User: This site on the Hpt protein from Pseudodesulfovibrio mixes hydrophobic helical surface, charged side chains and a strand with exposed backbone groups. How can a nanobody satisfy all three?

The target sequence is: MKRFQVMIDADLQPILPRYFEIRWEELRQMEEAAGKGDGEMLRTLGHRLKGTGSSYGFRRLTELGAAIEDAGQAVDIKGAAGLIAEVRQYLEHVDIIFGSQD

The starting nanobody is: EVQLVESGGGLVQAGGSLRLFCAASGFTLSDRMTAWLRQAPGKRREWVALIAALGETEYAKSVKDRFTISRDNAKNTVSLQMNSLKPEDTAIYFCAKLMVEGDSSYLSWGQGTQVTVSS

The predicted pose of the binder on its target:
């Protein structure tokens, strides 16, 4: 089982439950879109994951979002499904370490 | 280096409105999350509103439907429109920008602007 450690400013602690709640719902939507073969929805959801990953400093989510966006654009549903599975692994195994840097 | 300067604070009667501004220099606000936080005397600092890189917004329940965060990318500013102000909104309001270094993130803070709501 692979763990992903991310250090986050302690002042952001109150918003992280809401942040991850939304990511779990978007993951469900990605799984549904992949099941339907909906490349455009995958592109849209991937783009959003990339943006929210980068916005909050979650590098792995940013990378996966970009890759899902590209797979959706190319209508590579099988590739997207594999990437979506990696998003699930990340969300299940990310460890948040809270700190303050000056 | 990053600088954030808040403005627009002041004294206002309950039920009134204020608009806060946060101007950034040394970086672009649109690449990461920007937030407003506030701290009332004797209380913990609390998150108020945020705007993500793609423009998505979130609000604390205590201010939802009364406050609106927005970003002007051309001016590199973020603002907070505060309507229907209550005495419990009295606080120092801070603009904060998420900074990322490797696998760590932290908030870069402005100096704050005082908002005082009188009854």
């Amino acid at each position: 089982m692979k763990r992903f450690q991310v250090m986050i400013d302690a002042d952001l602690q109150p918003i992280l439950p809401r942040y991850f709640e939304i990511r779990w719902e978007e993951l469900r939507q990605m799984e549904e879109a992949a099941g339907k073969g909906d490349g455009e929805m995958l592109r849209t959801l991937g783009h959003r994951l990339k943006g929210t990953g980068s916005s909050y400093g979650f590098r792995r989510l940013t990378e996966l979002g970009a890759a899902i966006e590209d797979a959706g654009q190319a209508v590579d549903i099988k590739g997207a499904a594999g990437l979506i599975a990696e998003v699930r692994q990340y969300l299940e195994h990310v460890d948040i370490i809270f700190g303050s840097q000056d | 280096e990053v600088q954030l300067v808040e403005s627009g604070g002041g004294l206002v009667q309950a039920g009134g409105s204020l608009r806060l501004f946060c101007a950034a220099s040394g970086f672009t606000l649109s690449d990461r999350m920007t937030a407003w936080l506030r701290q009332a005397p004797g209380k913990r600092r609390e998150w108020v509103a945020l705007i993500a890189a793609l423009g998505e917004t979130e609000y604390a329940k205590s201010v939802k439907d009364r406050f609106t965060i927005s970003r002007d990318n051309a001016k590199n500013t973020v603002s907070l429109q505060m309507n229907s102000l209550k005495p419990e909104d009295t606080a120092i309001y801070f603009c904060a920008k998420l900074m990322v270094e490797g696998d760590s993130s932290y908030l870069s803070w402005g100096q704050g602007t005082q908002v005082t709501v009188s009854s």

Model: It has to cover nonpolar surface while finding partners for the polar groups it buries. All structures and binding effects here are computed, not measured. Numbering runs sequentially along each chain and follows no antibody scheme.

User: With the start as the working design, does a trial of R32→Y and E58→W gain or lose affinity?

Model: It loses much of its predicted affinity. Binder R32, in CDR1, originally hydrogen-bonds to the backbone of target S54, and E58, in CDR2, forms a salt bridge with target R18. The variant cannot be placed reliably, so neither aromatic can be singled out.

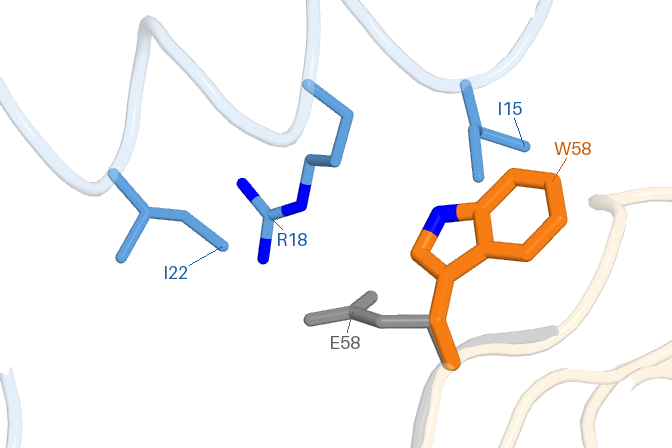
E58→W overlaid on the earlier pose near target I15, R18 and I22, with the old side chain gray, the new one orange and target residues blue. Only one of the repeated predictions is pictured each time, with dashes for its possible hydrogen bonds; only those that persist from model to model count as bonds in the text.

User: Does V100→G make it bind better?

Model: No, it is predicted to bind worse, with no dependable pose. This CDR3 valine rests against target G57. Glycine removes that side chain and may also loosen the loop.

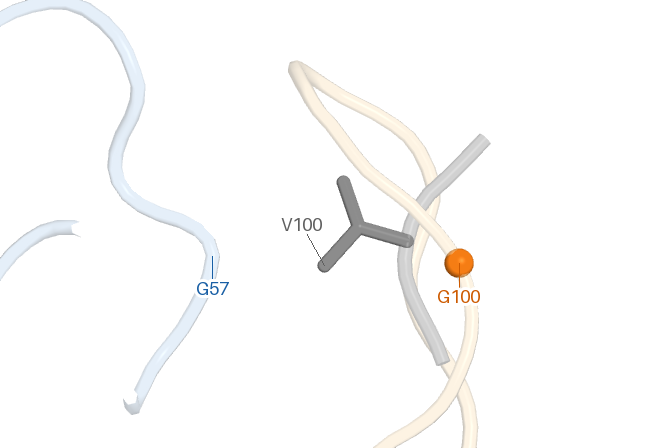
V100→G beside target G57.

User: Does it bind more tightly with S105→Y and L107→K?

Model: No, predicted binding is far weaker. In CDR3, S105 pairs backbone to backbone with target M7 and D9, while L107 lies against target D9 and L12. Added bulk or charge could disturb this arrangement, but the variant's pose is uncertain.

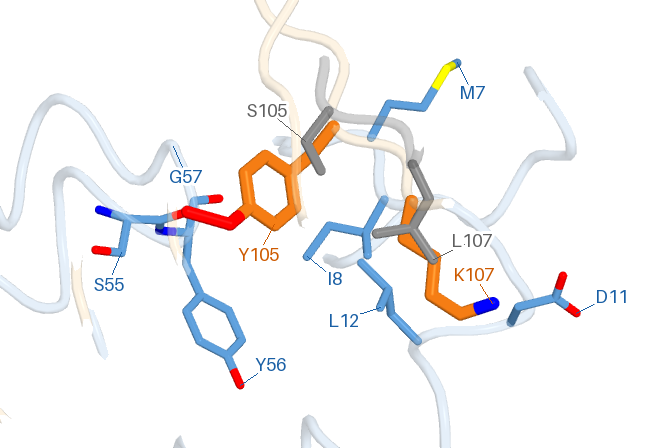
S105→Y and L107→K near target M7, I8, D11 and L12.

User: Which direction does binding move with M33→L?

Model: Upward in the prediction, so this becomes the working design. The CDR1 methionine touches target L12 and Y56. Leucine sits against target S55 and Y56 and keeps the backbone pairing with S55. Being less flexible, it may cost less to hold in place.

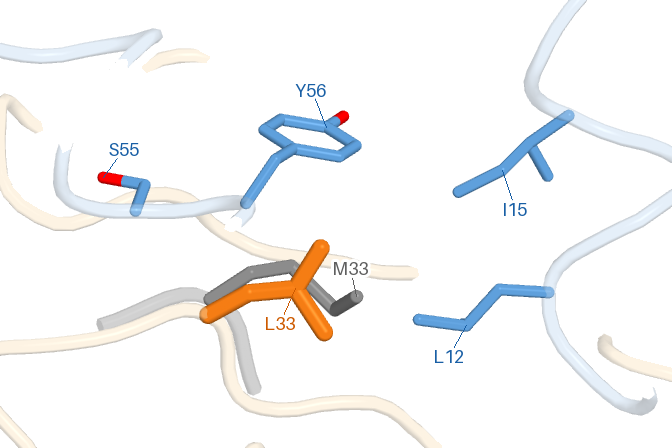
M33→L among target L12, I15, S55 and Y56.

User: Is E58→W alone better, worse or a tie?

Model: Far worse, as computed. Tryptophan cannot form the salt bridge with target R18, and its large ring may not fit there. Without a reliable pose, crowding is only an inference.

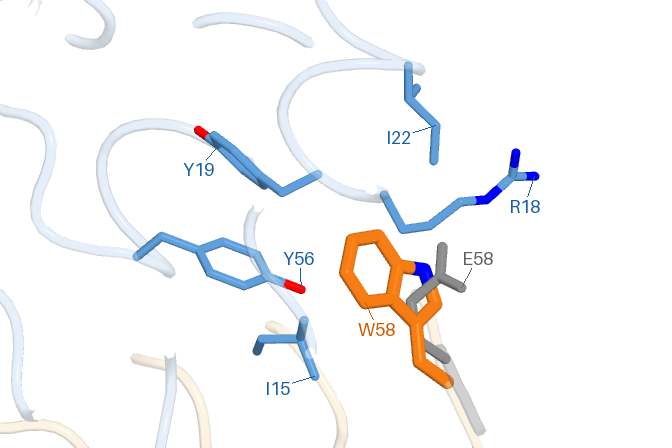
E58→W near target I15, R18, Y19 and I22.

User: Does R32→G gain or lose affinity?

Model: It gains predicted affinity and is carried forward. Glycine gives up the hydrogen bond to target S54 and only grazes S55. Binder L33 loses its backbone pairing with target S55, while binder L98 gains contact with target L12. These contacts hardly explain the gain, though glycine may let CDR1 settle with less strain.

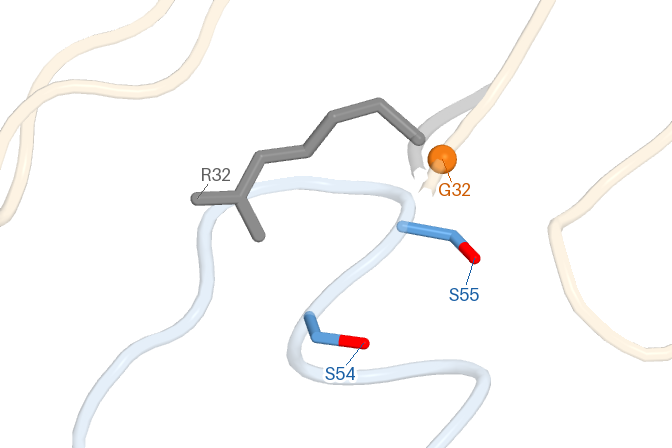
R32→G beside target S54 and S55.

User: Do A52→D and Y106→R together tighten binding?

Model: Yes, modelled binding is tighter, and both join the working design. Binder position 52 remains marginal to the interface, whereas R106 rests on target Q101, which tyrosine only brushes. In CDR2, L54 trades target H47 for R48, and E56 gains a salt bridge with that arginine. Either mutation could be responsible.

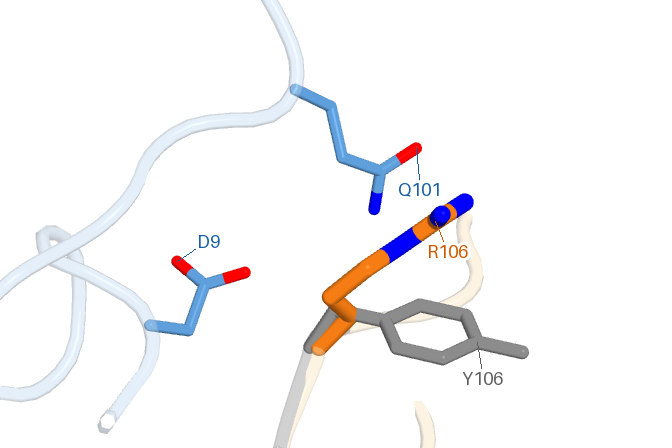
Y106→R near target D9 and Q101.

User: Which way does binding go with V100→L and S105→W?

Model: Sharply downward, by prediction. Binder W105 keeps its strand pairing and adds contacts with target I8 and G57, but L100 loses valine's hold on G57. Binder D103 also loses its backbone bond to target M7 and its packing against V6 and R59. The larger residues may displace the loop.

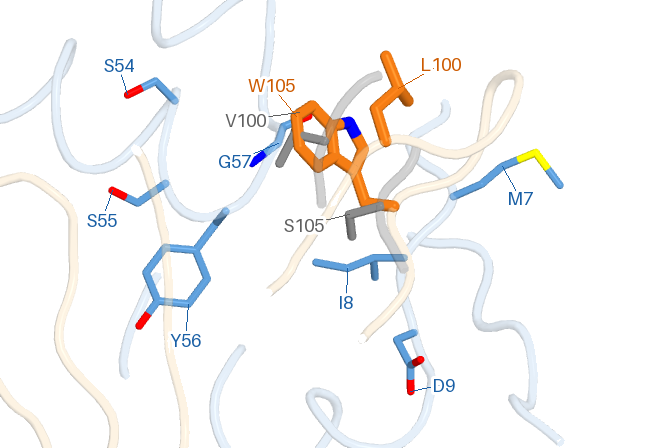
S105→W and V100→L near target M7, I8, D9 and G57.

User: How would you rate L107→E: better, worse or tie?

Model: Far worse in the model, with no trustworthy pose. Binder L107 lies against target D9 and hydrogen-bonds to it through the backbone. Glutamate would put one negative charge beside another, probably causing repulsion.

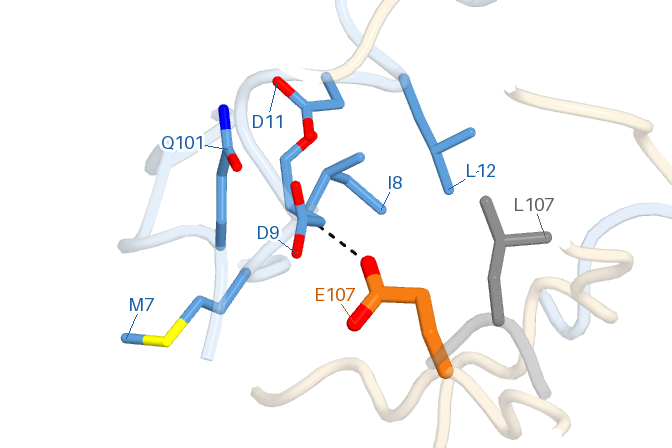
L107→E near target D9, D11, L12 and Q101.

User: Does L98→T gain or lose affinity?

Model: Neither; predicted affinity is about the same, and the working design keeps leucine. This CDR3 position trades packing against target L12 and Y56 for a hydrogen bond to the backbone of target S55. Binder L107 picks up the L12 contact, which may help compensate.

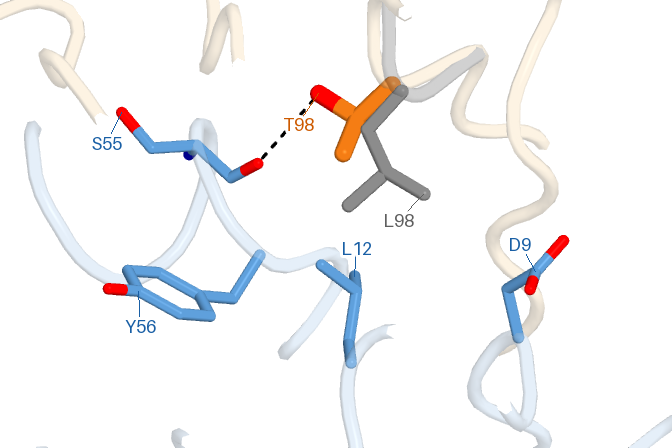
L98→T among target D9, L12, S55 and Y56.

User: Do L98→I and D103→Y improve binding?

Model: No, it is expected to be far worse. Binder I98 still touches target L12 and Y56. Binder Y103 keeps the backbone bond to target M7 but loses aspartate's salt bridge with target R59 and its packing on V6 and R59. This trial cannot divide the blame.

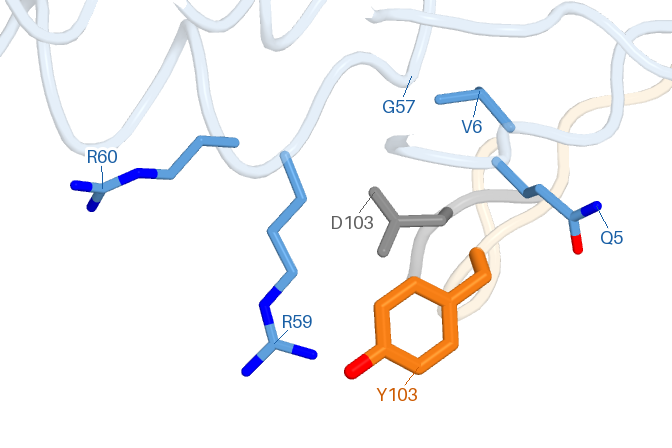
D103→Y near target V6, R59 and R60.

User: Is binding tighter with L98→Y and G102→Q?

Model: No, it is computed to be weaker. Binder Y98 retains leucine's partners and adds a hydrogen bond to the backbone of target D9, while Q102 only skims target R59. However, binder D103 loses its backbone bond and packing, which may outweigh the addition.

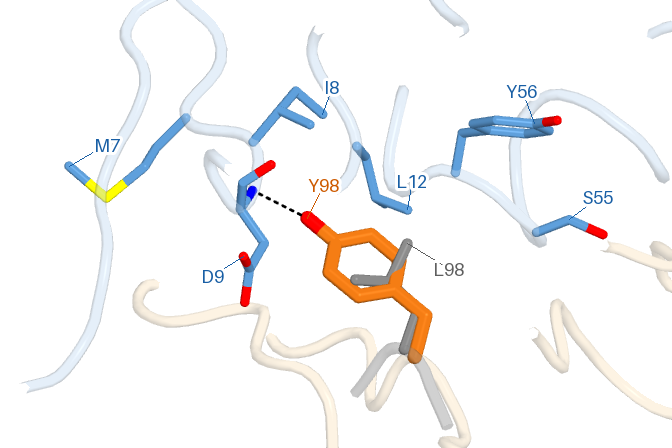
L98→Y near target D9, L12 and Y56.

User: Where does binding move with D52→I and D103→N?

Model: Downward, as predicted. Binder I52 makes fuller contact than aspartate, reaching target S55 and Y56. Binder N103 keeps the backbone bond to target M7 but loses the R59 salt bridge and nearby packing. Charge at 103 may matter, though the paired mutation prevents a firm conclusion.

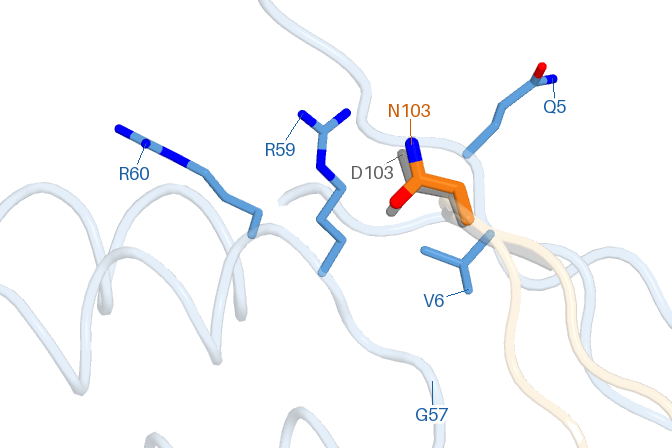
D103→N near target V6, R59 and R60.

User: Better, worse or tie for D52→S with E56→Y?

Model: Worse by a large predicted margin. Binder S52, like aspartate, scarcely meets the target. The new tyrosine lies against target R48 and T52 but replaces the R48 salt bridge with a hydrogen bond. Lost charge pairing is a plausible cause, although serine may contribute.

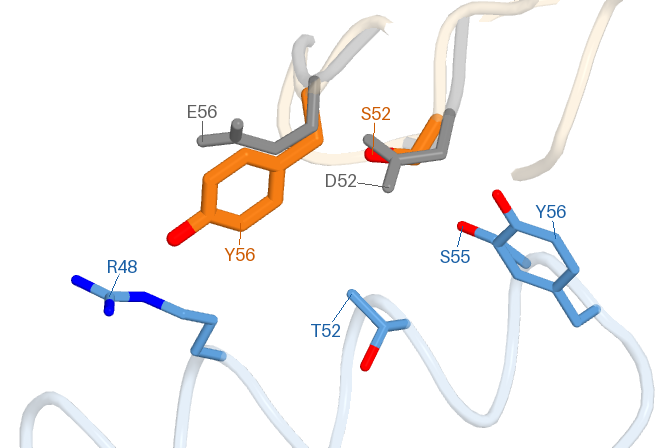
E56→Y and D52→S near target R48, T52 and S55.

User: Is affinity gained or lost with L54→Y?

Model: A great deal is lost in the prediction. Tyrosine keeps this CDR2 leucine's contacts with target R48 and G51 and adds H47, so the contacts do not explain the drop. The rigid ring may suit this helix surface less well.

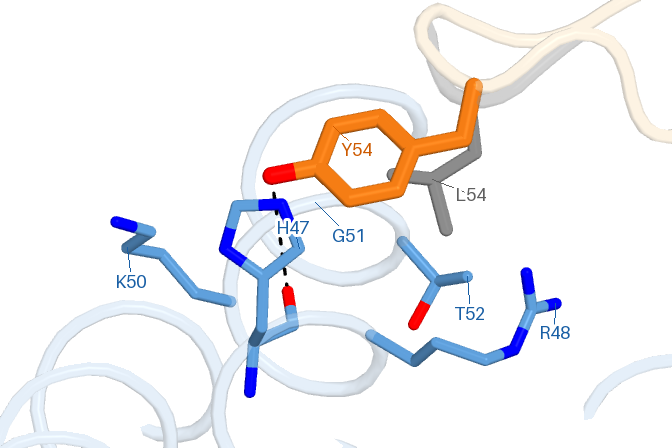
L54→Y beside target H47, R48 and G51.

User: Does E58→H make it bind better?

Model: No, predicted binding stays about the same, and glutamate is retained. Histidine loses the salt bridge with target R18 and only brushes target I22 and Y56. That bridge therefore seems dispensable, pointing to size as tryptophan's problem here.

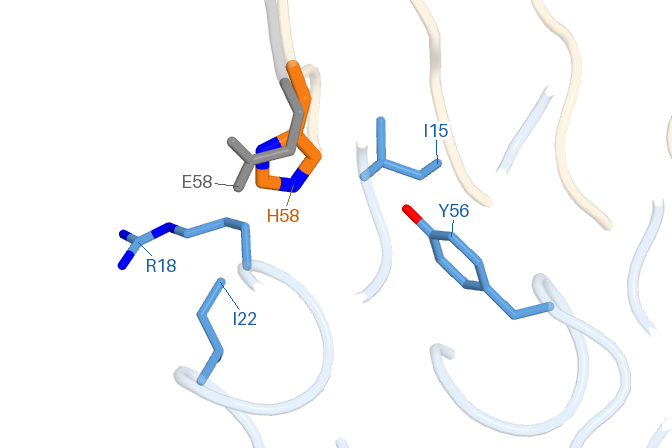
E58→H near target R18, I22 and Y56.

User: Does it bind more tightly with G102→E and S105→F?

Model: No, modelled binding is far weaker, and no clear pose emerges. Binder G102 lies at the edge of target G57 and R59, and S105 pairs with the target strand. Every trial with an aromatic at 105 fares badly, suggesting limited room, but each includes a second mutation.

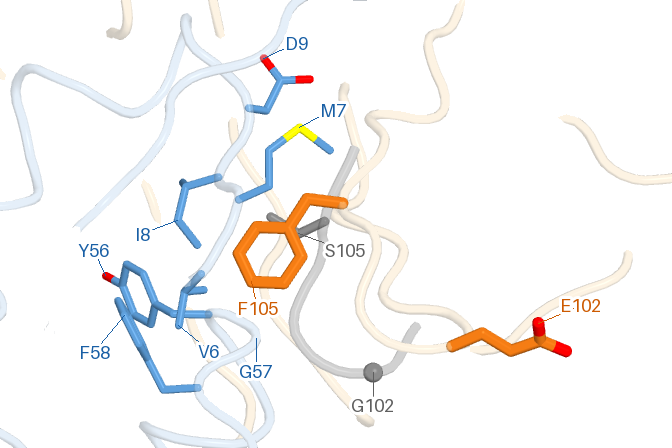
S105→F and G102→E overlaid on the earlier pose near target M7, I8, D9 and G57.

User: Which direction does L50→W take binding?

Model: Nowhere; the prediction stays roughly flat, and leucine remains. Both residues contact target I15 from CDR2, and tryptophan adds a hydrogen bond to target Y56. Binder W47 gains contacts while L37 and D103 lose some, so the changes may cancel.

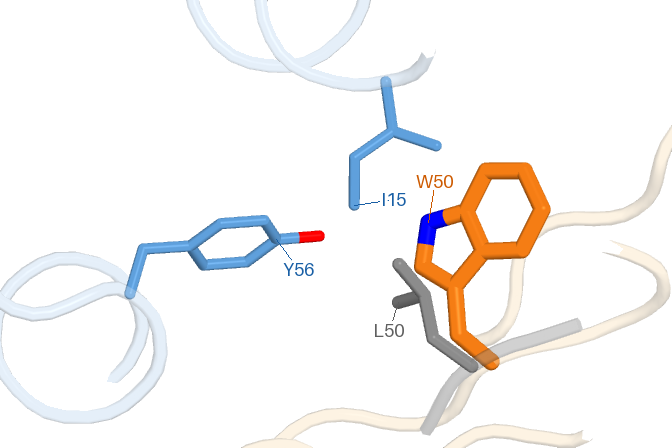
L50→W beside target I15 and Y56.

User: And L98→I alone: better, worse or tie?

Model: Far worse, by prediction. Isoleucine keeps target L12 but loses Y56, and binder D103 slips off target V6. Threonine loses those contacts too without penalty, perhaps because it adds a hydrogen bond that isoleucine cannot. This mutation alone could account for the earlier loss with D103→Y.

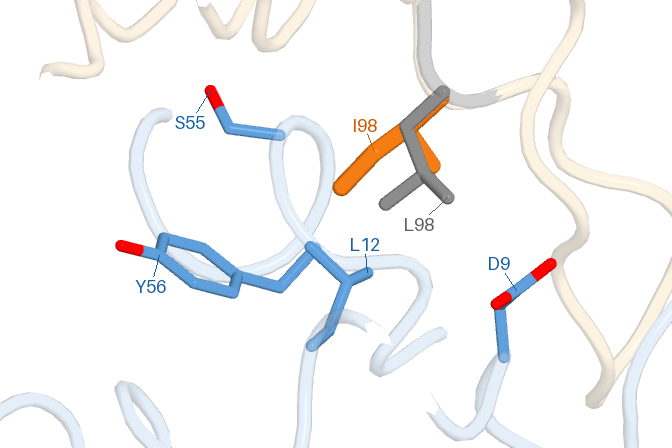
L98→I among target D9, L12, S55 and Y56.

User: Which design comes out best?

Model: The one carrying M33→L, R32→G, A52→D and Y106→R, which has a confidently modelled interface and is predicted to bind far better than the start.

Its sequence is: EVQLVESGGGLVQAGGSLRLFCAASGFTLSDGLTAWLRQAPGKRREWVALIDALGETEYAKSVKDRFTISRDNAKNTVSLQMNSLKPEDTAIYFCAKLMVEGDSSRLSWGQGTQVTVSS

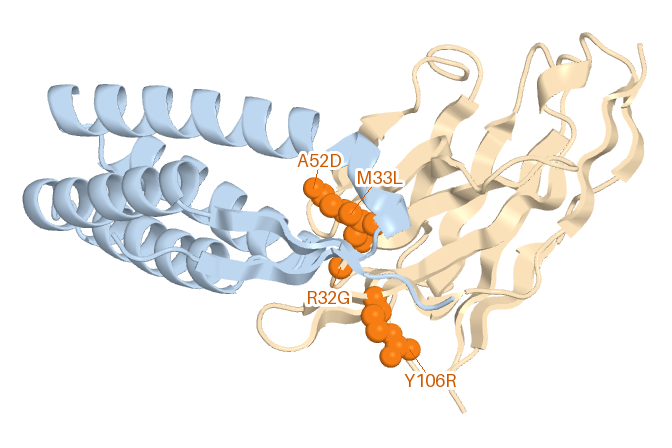
The final complex, with the target pale blue, the binder pale orange and side chains that differ from the start as orange spheres.

User: What does this target want from a binder?

Model: The predictions favor a CDR3 whose backbone bonds to target M7 and D9 through positions 103, 105 and 107, with valine at 100 against target G57. They favor binder leucines at 33 and 98 around target Y56, another at 54 against target R48 and G51, and glycine over arginine at binder position 32. Acidic binder residues at 56 and 103 complement target R48 and R59, and arginine at 106 meets target Q101, though that evidence comes from paired mutations.

The binder tolerates tryptophan at 50, histidine at 58 and threonine at 98 without predicted gain. The predictions argue against tyrosine at 54, tryptophan at 58, isoleucine at 98, glycine at 100, glutamate at 107 and, less certainly, aromatics at 105.